# A nanobody against a DUF3800 domain-containing protein

The nanobody covered two neighbouring patches on its target, a DUF3800 domain-containing protein from Bacteroidota. One was a tyrosine-bearing loop that ran into an acidic stretch of helix. The other was the edge of a strand, together with the loop leading into it and part of a second strand. All structures and outcomes described here came from computation, and none was measured at the bench.

Target sequence: MLDFYLLDDDENAPGYPEETGINIIGSIDFETFERLKAKRIIPERFDYHSDFRWDKVLIQQIRNNIQEHMLNDSDVGPLLQLLDIAKAHGSGLMAFAD

Starting nanobody: EVQLVESGGGLVQAGGSLRLSCAASGRLTSSSKIGWFRQAPGKERTFVARISWDGGNTYYADSVKGRFTISRDNAKNTVYLQMNSLKPEDTAIYYCAARVELADGQYKTYWGQGTQVTVSS

Residues are numbered sequentially along each chain, without an antibody numbering scheme. At the start, the binder's CDR1, CDR2 and CDR3, along with framework residues Phe37 and Phe47, gathered around the target segment from Ala13 to Glu19. CDR3 also formed backbone hydrogen bonds with target Asp51 and Arg53. Each trial was made from, and compared with, the best design so far, here called the reference.

## The Tyr16 loop and its adjoining helix

Trial 1 combined Y59E in CDR2 with A98L in CDR3. Binder Tyr59 had rested against target Glu18 and Glu19 and hydrogen-bonded to the Glu18 backbone, while binder Ala98 only grazed target Tyr16. Predicted affinity went sharply down, and the variant could not be placed reliably on the target. A carboxylate beside two glutamates would plausibly be repelled, although the larger leucine may also have contributed.

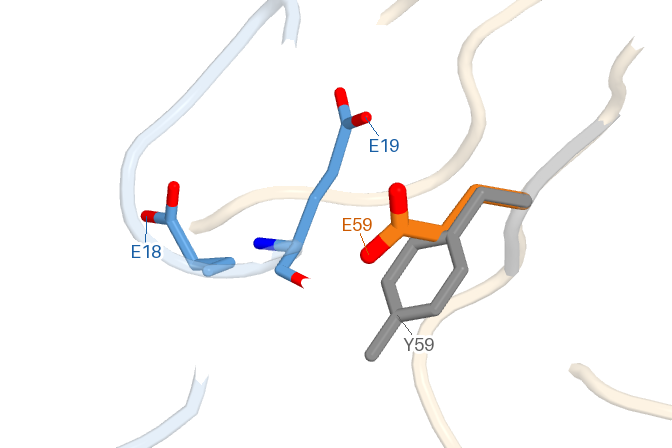
Y59E near target Glu18 and Glu19, with the variant laid onto the earlier design's pose, the old side chain gray, the new one orange and the target's residues blue. The close-ups each come from a single predicted structure, whose polar contacts are dashed; a bond that most other predictions lack is treated as absent in the text.

Trial 2 made two CDR3 substitutions, R99M and D104P. Binder Arg99 had hydrogen-bonded to the backbone of target Ala13, Pro14 and Gly15 and lain against Gly15 and Tyr16. Binder Asp104 had brushed target Arg45, Phe46 and Arg53. By the model's reckoning, the variant was a weaker binder than the reference. Its position was uncertain, but a methionine side chain cannot donate those hydrogen bonds, and proline may have constrained the loop.

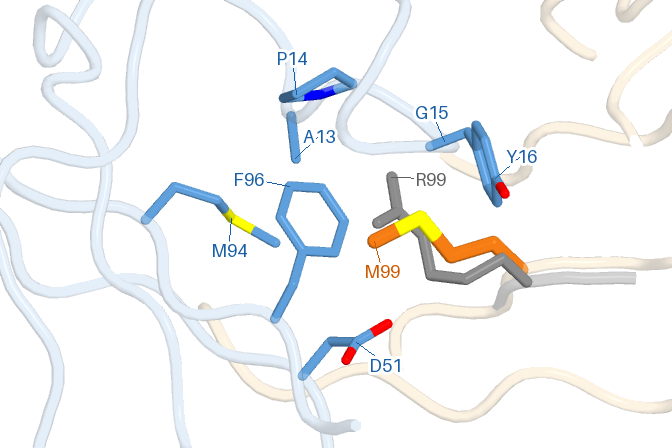
R99M beside the target's Ala13 to Tyr16 loop, with Asp51, Met94 and Phe96.

Trial 3 paired A97H with A98L. The backbone of binder Ala97 had hydrogen-bonded to target Tyr16, which the neighbouring alanine scarcely reached. Computed binding was greatly weakened relative to the reference, and no dependable arrangement emerged. The base of CDR3 may have lacked room for larger side chains. A98L had now appeared in two large losses, though never alone.

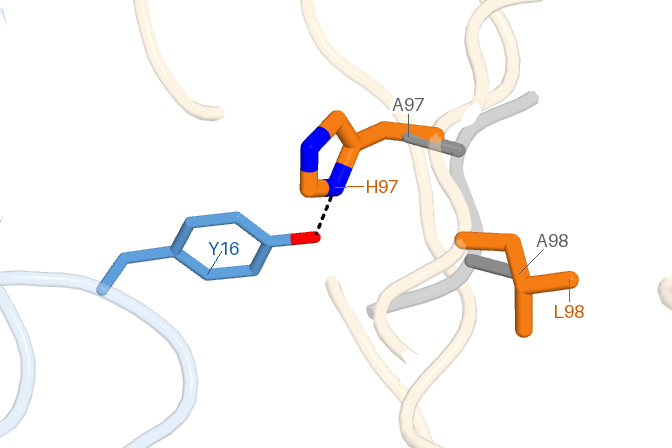
A97H and A98L next to target Tyr16.

## CDR3 between the loop and the strand

Trial 4 brought together K33Y, G35T and Y107Q. Binder Lys33 had touched target Pro14 and Gly15 and bonded through its backbone to Tyr16, which binder Gly35 just reached. Binder Tyr107 had nestled among target Ala13, Asp51, Phe52, Arg53 and Met94, pairing its backbone with that of Asp51. Built from the reference, this variant was predicted to be much the weaker binder, and its placement was unresolved. Removing a well-surrounded aromatic ring was a likely cost, but the CDR1 substitutions could have crowded the target loop too.

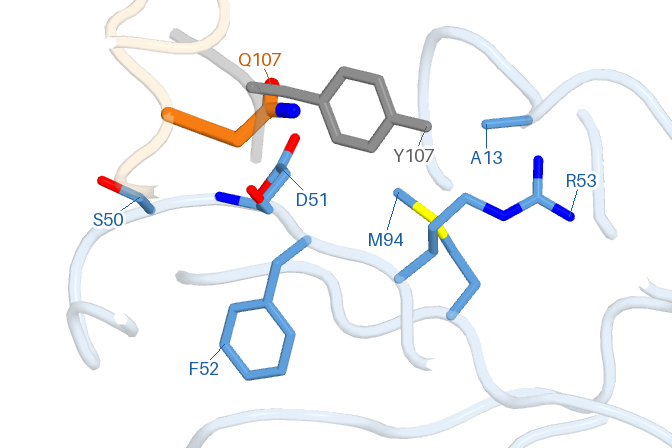
Y107Q, laid onto the earlier design's pose, among target Ala13, Asp51, Phe52, Arg53 and Met94.

Trial 5 introduced R99K and Y107W, changing the binder's arginine along the target loop and its tyrosine against the strand. Predicted affinity went up, and the variant became the reference. Binder Lys99 hydrogen-bonded to the backbone of target Gly15, stayed against Tyr16 and added a salt bridge to Asp51. Binder Trp107 kept the tyrosine's partners, and binder Gln106 traded packing against target Arg45 for a hydrogen bond to its backbone. The new charge pair and the broader ring may both have helped, but their shares could not be separated.

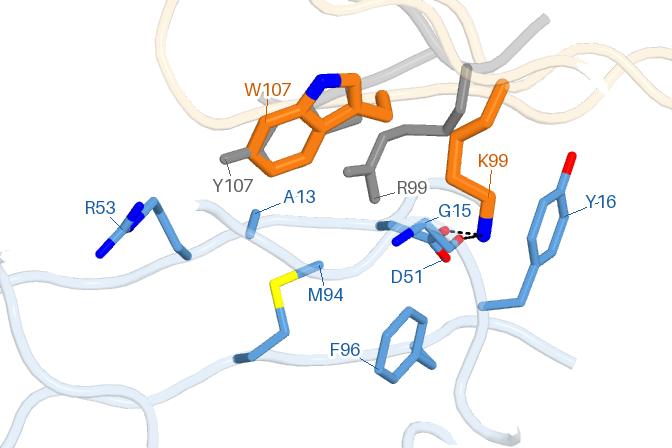
Y107W and R99K with target Ala13, Gly15, Tyr16, Asp51, Arg53 and Met94.

Trial 6 made the single substitution K99L, at the binder lysine that linked target Gly15, Tyr16 and Asp51. The model reckoned this a far weaker binder than the reference and gave it no trustworthy placement. Here the loss belonged to one position. Leucine offers hydrocarbon surface but neither a charge nor a side-chain donor, so the site probably depended on lysine's amino group.

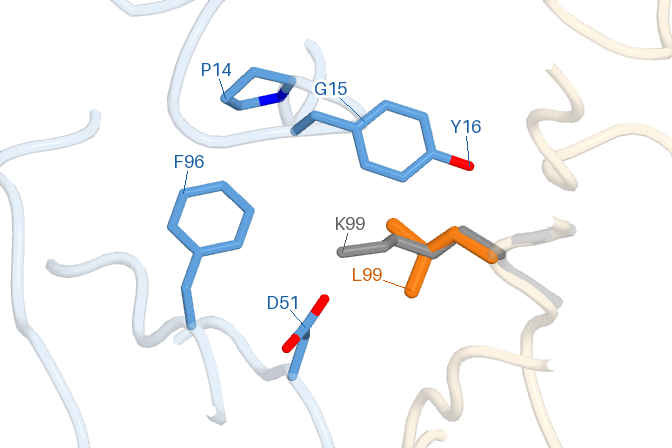
K99L, laid onto the earlier design's pose, near target Pro14, Gly15, Tyr16, Asp51 and Phe96.

Trial 7 combined I34V, G35P and K108R. Binder Ile34 and Gly35 had made only glancing contact with target Tyr16, as had binder Lys108 with target Ser50. The computed call was weakened binding relative to the reference. Binder Arg108 formed a salt bridge with target Asp47, and binder Pro35 met target Tyr16, while the valine made no lasting contact. However, binder Lys33 lost contacts with target Gly15 and Tyr16, and binder Arg50 came away from that tyrosine. Disturbance around the target loop may have outweighed the gains.

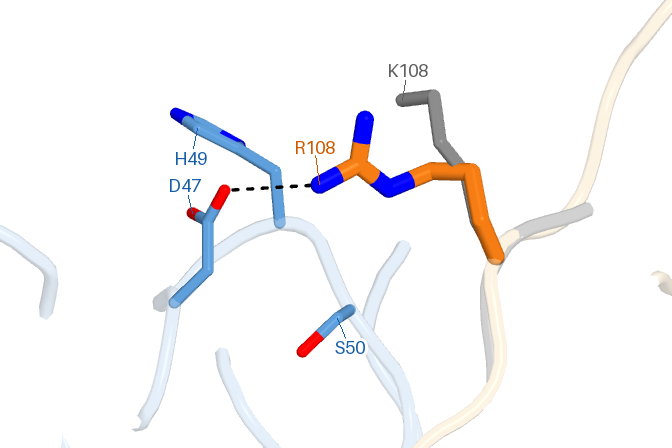
K108R beside target Asp47, His49 and Ser50.

Trial 8 paired Q106V with W107F. Binder Gln106 had bonded to the backbone of target Arg45 and leaned on Phe46, while binder Trp107 filled the site beside the strand. Toward the target, the variant was expected to be weaker than the reference. Valine touched target Arg45 and Phe46 without the hydrogen bond, and phenylalanine retained tryptophan's partners. Some contacts appeared elsewhere, but backbone bonds to target Tyr16 disappeared. The smaller ring or the missing amide could have been responsible.

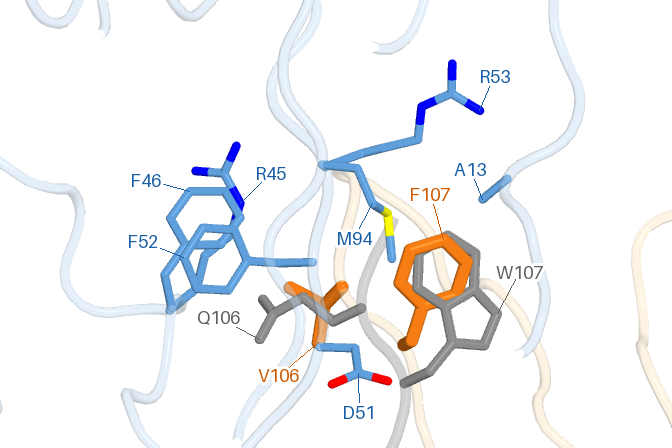
W107F and Q106V with target Arg45, Phe46, Asp51, Phe52, Arg53 and Met94.

Trial 9 made K99N and W107L, replacing the binder's salt bridge to target Asp51 and the ring beside target Phe52 and Met94. Predicted affinity fell steeply, and the complex was too uncertain to read. Asparagine is short and neutral, and leucine lacks a broad flat face, so both sites may have been left poorly filled.

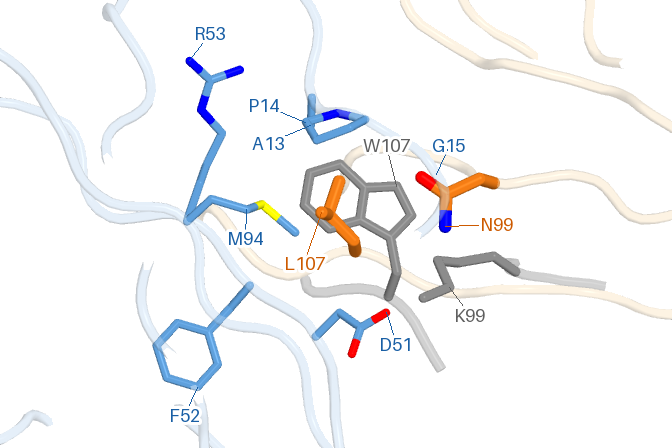
W107L and K99N with target Ala13, Gly15, Asp51, Phe52, Arg53 and Met94.

## Around Tyr16 and along the flanks

Trial 10 combined K33R, Y59M and Q106I. In the reference, binder Lys33 touched target Gly15 and hydrogen-bonded with Ala13 and Tyr16. Binder Tyr59 lay against target Glu19, and binder Gln106 engaged target Arg45 and Phe46. By the model's estimate, the variant bound less well than the reference. Arginine and methionine preserved their predecessors' contacts, but isoleucine met target Arg45 without a hydrogen bond, and binder Arg50 left target Tyr16. As in trial 8, this suggested a role for the glutamine amide without isolating it.

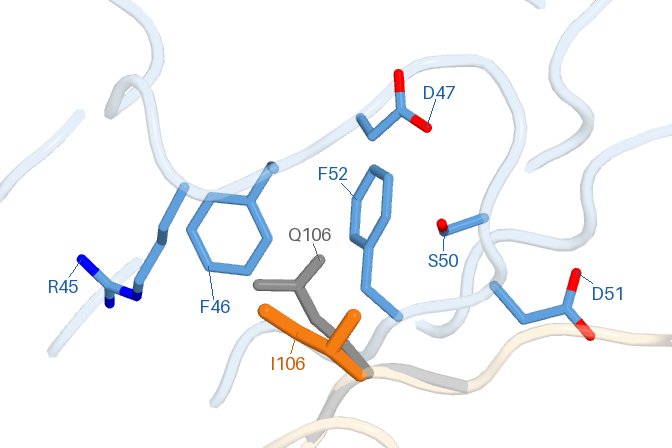
Q106I beside target Arg45, Phe46, Asp47, Ser50 and Phe52.

Trial 11 changed one CDR3 residue, T109Q, where the threonine had made marginal contact with target Asp51. Computed binding improved relative to the reference, and the substitution was carried forward. Binder Gln109 hydrogen-bonded to target Tyr16, while the backbone bonds from binder Lys33 and Ala97 to that residue disappeared. The longer side chain probably offered the tyrosine a better-placed polar partner.

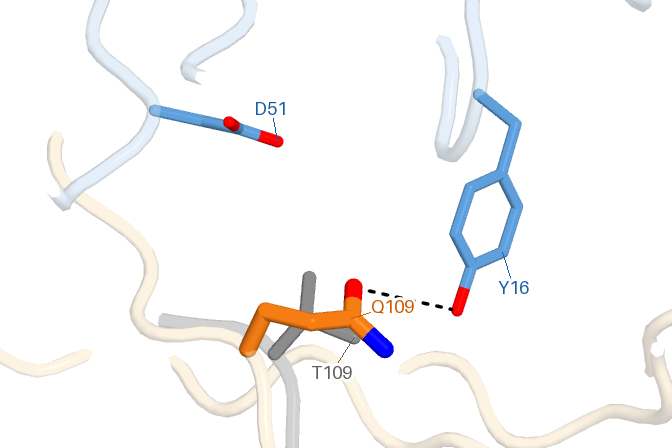
T109Q with target Tyr16 and Asp51.

Trial 12 introduced Y59G and L102G. Binder Tyr59 had covered target Glu18 and Glu19 and bonded to the Glu18 backbone, whereas binder Leu102 only skimmed target Ser50. Made from the new reference, the variant was modelled as by far the weaker binder, with no settled position on the target. Glycine would have removed the surface facing the helix, and the second glycine may have loosened CDR3.

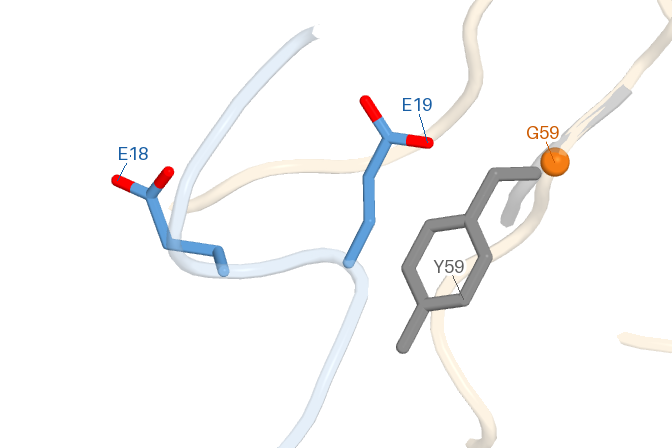
Y59G opposite target Glu18 and Glu19.

Trial 13 paired Y59S, at the same helix-facing tyrosine, with Q106R. Binder Gln106 had bonded to the backbone of target Arg45 and now lay against both Phe46 and Phe52. Predicted affinity dropped a long way, and no reliable contacts could be assigned. Serine keeps a hydroxyl but lacks the ring's reach and area, and the incoming arginine may have been unwelcome near target Arg45.

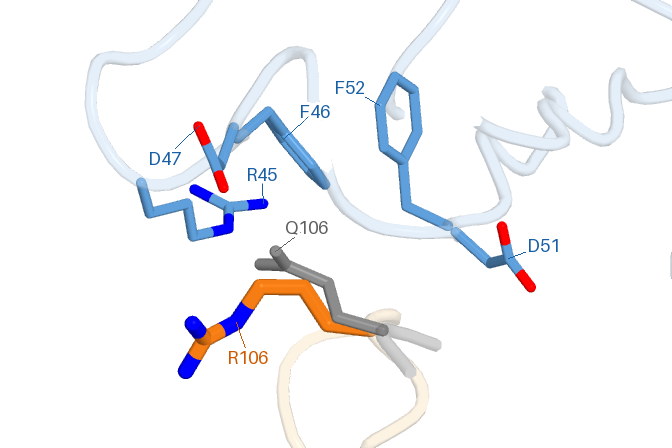
Q106R among target Arg45, Phe46, Asp47, Asp51 and Phe52.

Trial 14 combined R50I, G105Q and Q109M. Binder Arg50 had lain against target Tyr16 and formed a salt bridge with Glu19. Binder Gly105 had paired backbones with target Arg53, and binder Gln109 had bonded to target Tyr16. The model judged the variant a much weaker binder than the reference and could not position it with confidence. Two polar side chains had become hydrophobic, and glutamine may have hindered a backbone shape that glycine allowed. Any of these could have mattered.

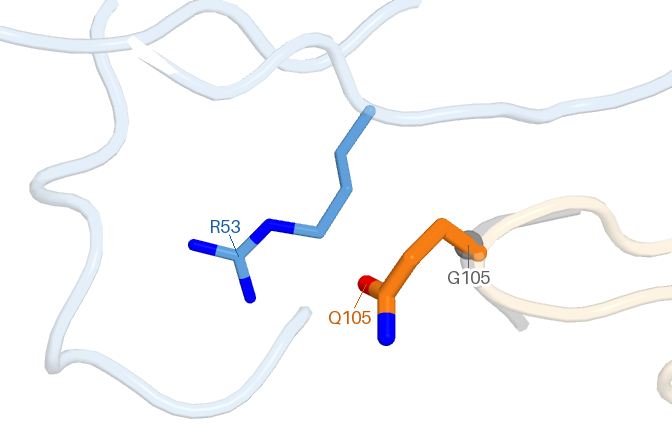
G105Q next to target Arg53.

Trial 15 made L28I, K33T and W107F. Binder Leu28 had no persistent partner, binder Lys33 touched target Gly15, and the tryptophan occupied its site by the strand. Binding was computed to be weakened relative to the reference. The new side chains kept the old contacts, and binder Glu101 gained a salt bridge to target Arg53, but binder Gln106 lost its bond to target Arg45 and its contact with Phe52. A second loss involving W107F was consistent with a preference for the larger ring.

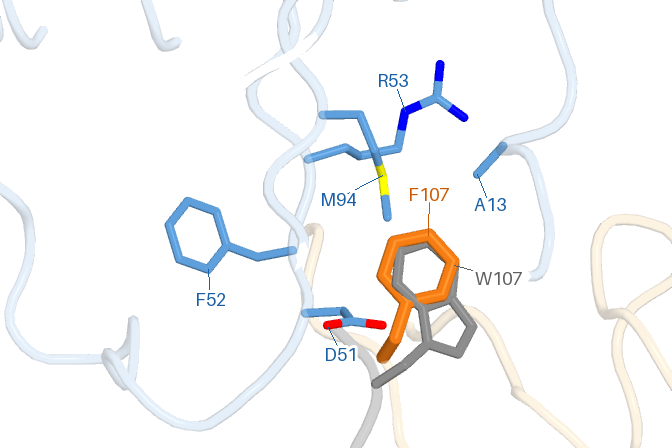
W107F among target Ala13, Asp51, Phe52, Arg53 and Met94.

Trial 16 paired K33L with Y59F. The binder's lysine had rested on target Gly15, and its tyrosine on target Glu18 and Glu19, with a hydrogen bond to the Glu18 backbone. Built from the reference, the variant was predicted to be the stronger binder and took its place. Leucine still touched Gly15, and phenylalanine covered both glutamates without the hydrogen bond. The hydroxyl was therefore dispensable in this setting, but the contacts did not explain the gain.

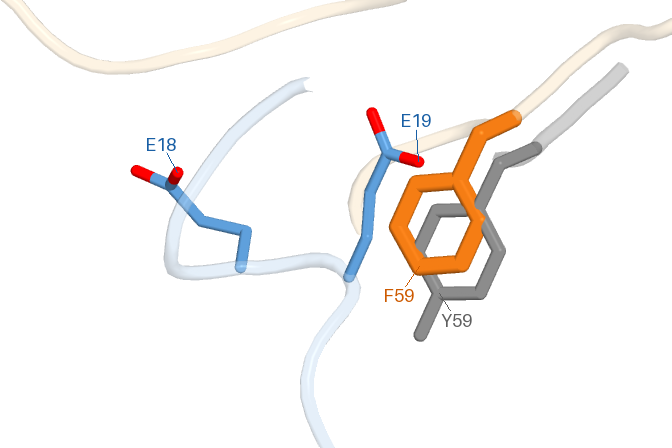
Y59F opposite target Glu18 and Glu19.

## The Asp51 strand and the Arg45 loop

Trial 17 introduced L33T and K99E. Binder Leu33 had touched target Gly15, while binder Lys99 bonded to that glycine's backbone, lay against target Tyr16 and paired with Asp51. Predicted affinity was down heavily, and the binding geometry was left undetermined. Charge reversal beside target Asp51 was the likeliest cause, in keeping with K99L, though threonine's part was not separated.

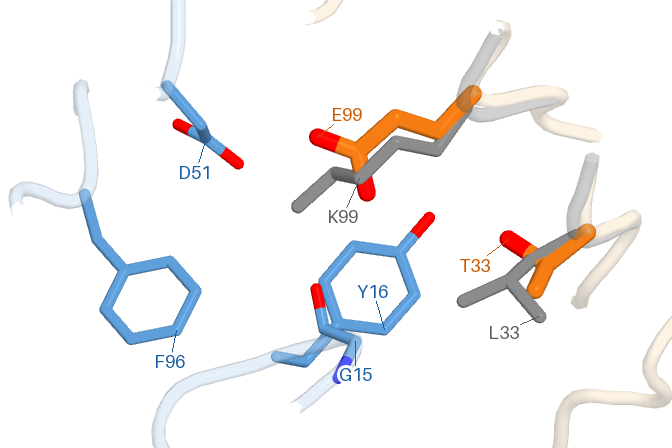
K99E and L33T, laid onto the earlier design's pose, with target Gly15, Tyr16, Asp51 and Phe96.

Trial 18 made K99R and W107Y, restoring the starting residues at two binder positions that both contacted target Asp51. By the model's reckoning, this was a far weaker binder than the reference. Yet arginine kept the salt bridge, shifting its hydrogen bond from the backbone of target Gly15 to Pro14, and tyrosine kept tryptophan's partners. Binder Phe59 lost touch with target Glu18. These modest changes did not account for so large a loss, but they suggested that fit mattered beyond simply having a positive charge and a ring.

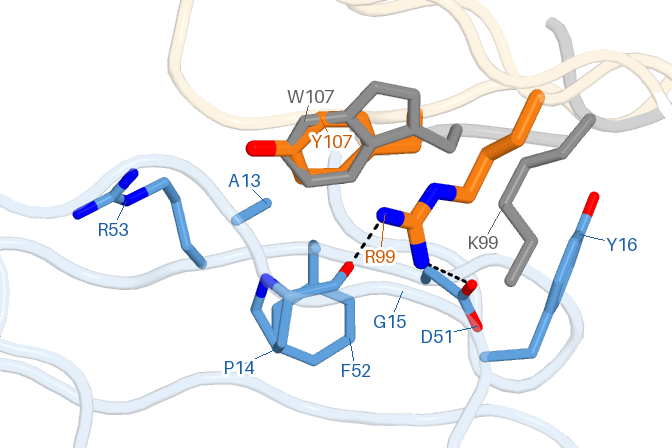
W107Y and K99R with target Pro14, Gly15, Tyr16, Asp51, Phe52 and Arg53.

Trial 19 combined T29D in CDR1 with A103E and D104E in CDR3. None of the old residues had held a consistent contact in the reference. The computed call was improved binding, and all three substitutions were kept. Binder Glu103 just reached target Arg45, while the other two still had no regular partner. Binder Gln106 gained hydrogen bonds to target Ser50 and the Asp47 backbone. Added negative charge near target Arg45, or a small shift of CDR3, might have helped, but no single substitution could be credited.

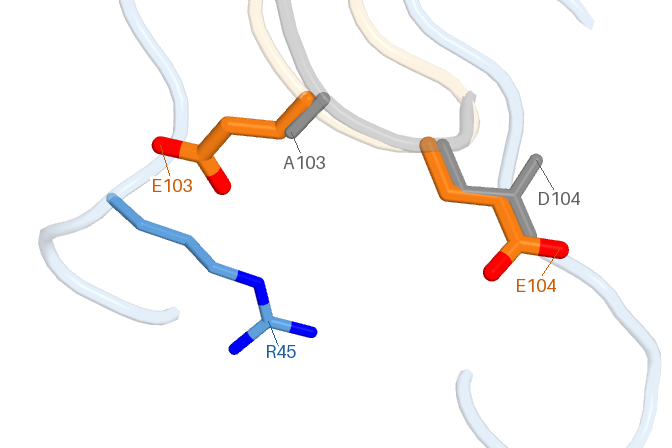
A103E and D104E near target Arg45.

## The interface as a whole

The trial 19 variant was the best design overall, with predicted binding far better than at the start. It carried T29D, K33L, Y59F, R99K, A103E, D104E, Y107W and T109Q.

Final nanobody: EVQLVESGGGLVQAGGSLRLSCAASGRLDSSSLIGWFRQAPGKERTFVARISWDGGNTFYADSVKGRFTISRDNAKNTVYLQMNSLKPEDTAIYYCAAKVELEEGQWKQYWGQGTQVTVSS

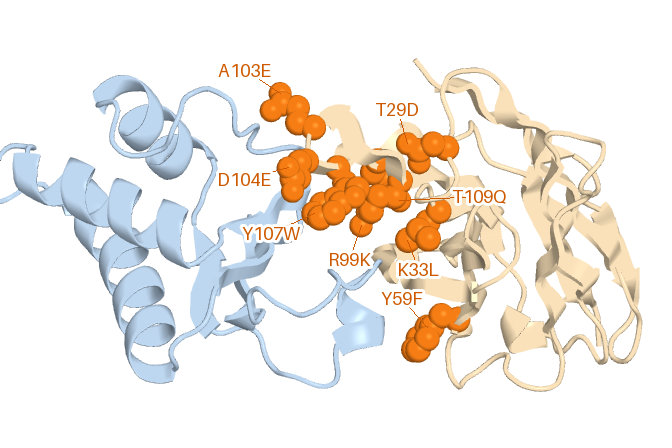
The whole final complex, with the target pale blue, the binder pale orange and the side chains that differ from the start shown as orange spheres.

The predictions favored a binder that enclosed target Tyr16 while laying CDR3 along the Asp51 to Arg53 strand. At its centre, they preferred binder Lys99 and Trp107 as a pair, with an amino group linking the target's Gly15 backbone to Asp51 and a broad ring against Phe52, Arg53 and Met94. Binder Gln109 supplied a polar partner for target Tyr16, and it was the only gain traced to one substitution.

Around that centre, the favored design had an aromatic ring at binder position 59 against the helix, leucine at 33 beside target Gly15, and arginine at 50 paired with target Glu19. It kept binder Gly105 for backbone pairing and the Gln106 amide for the target's Arg45 to Ser50 loop, and it accepted acidic residues at the periphery. These preferences rested on combined substitutions, and binder Phe37 and Phe47, which also lined target Tyr16, were never varied.

The predictions argued most clearly against a neutral or acidic residue at binder position 99. With less certainty about individual causes, they also disfavored smaller side chains at 107, non-aromatic ones at 59, hydrophobic or positive replacements at 106, and added bulk at 35, 97 and 98, close to target Tyr16.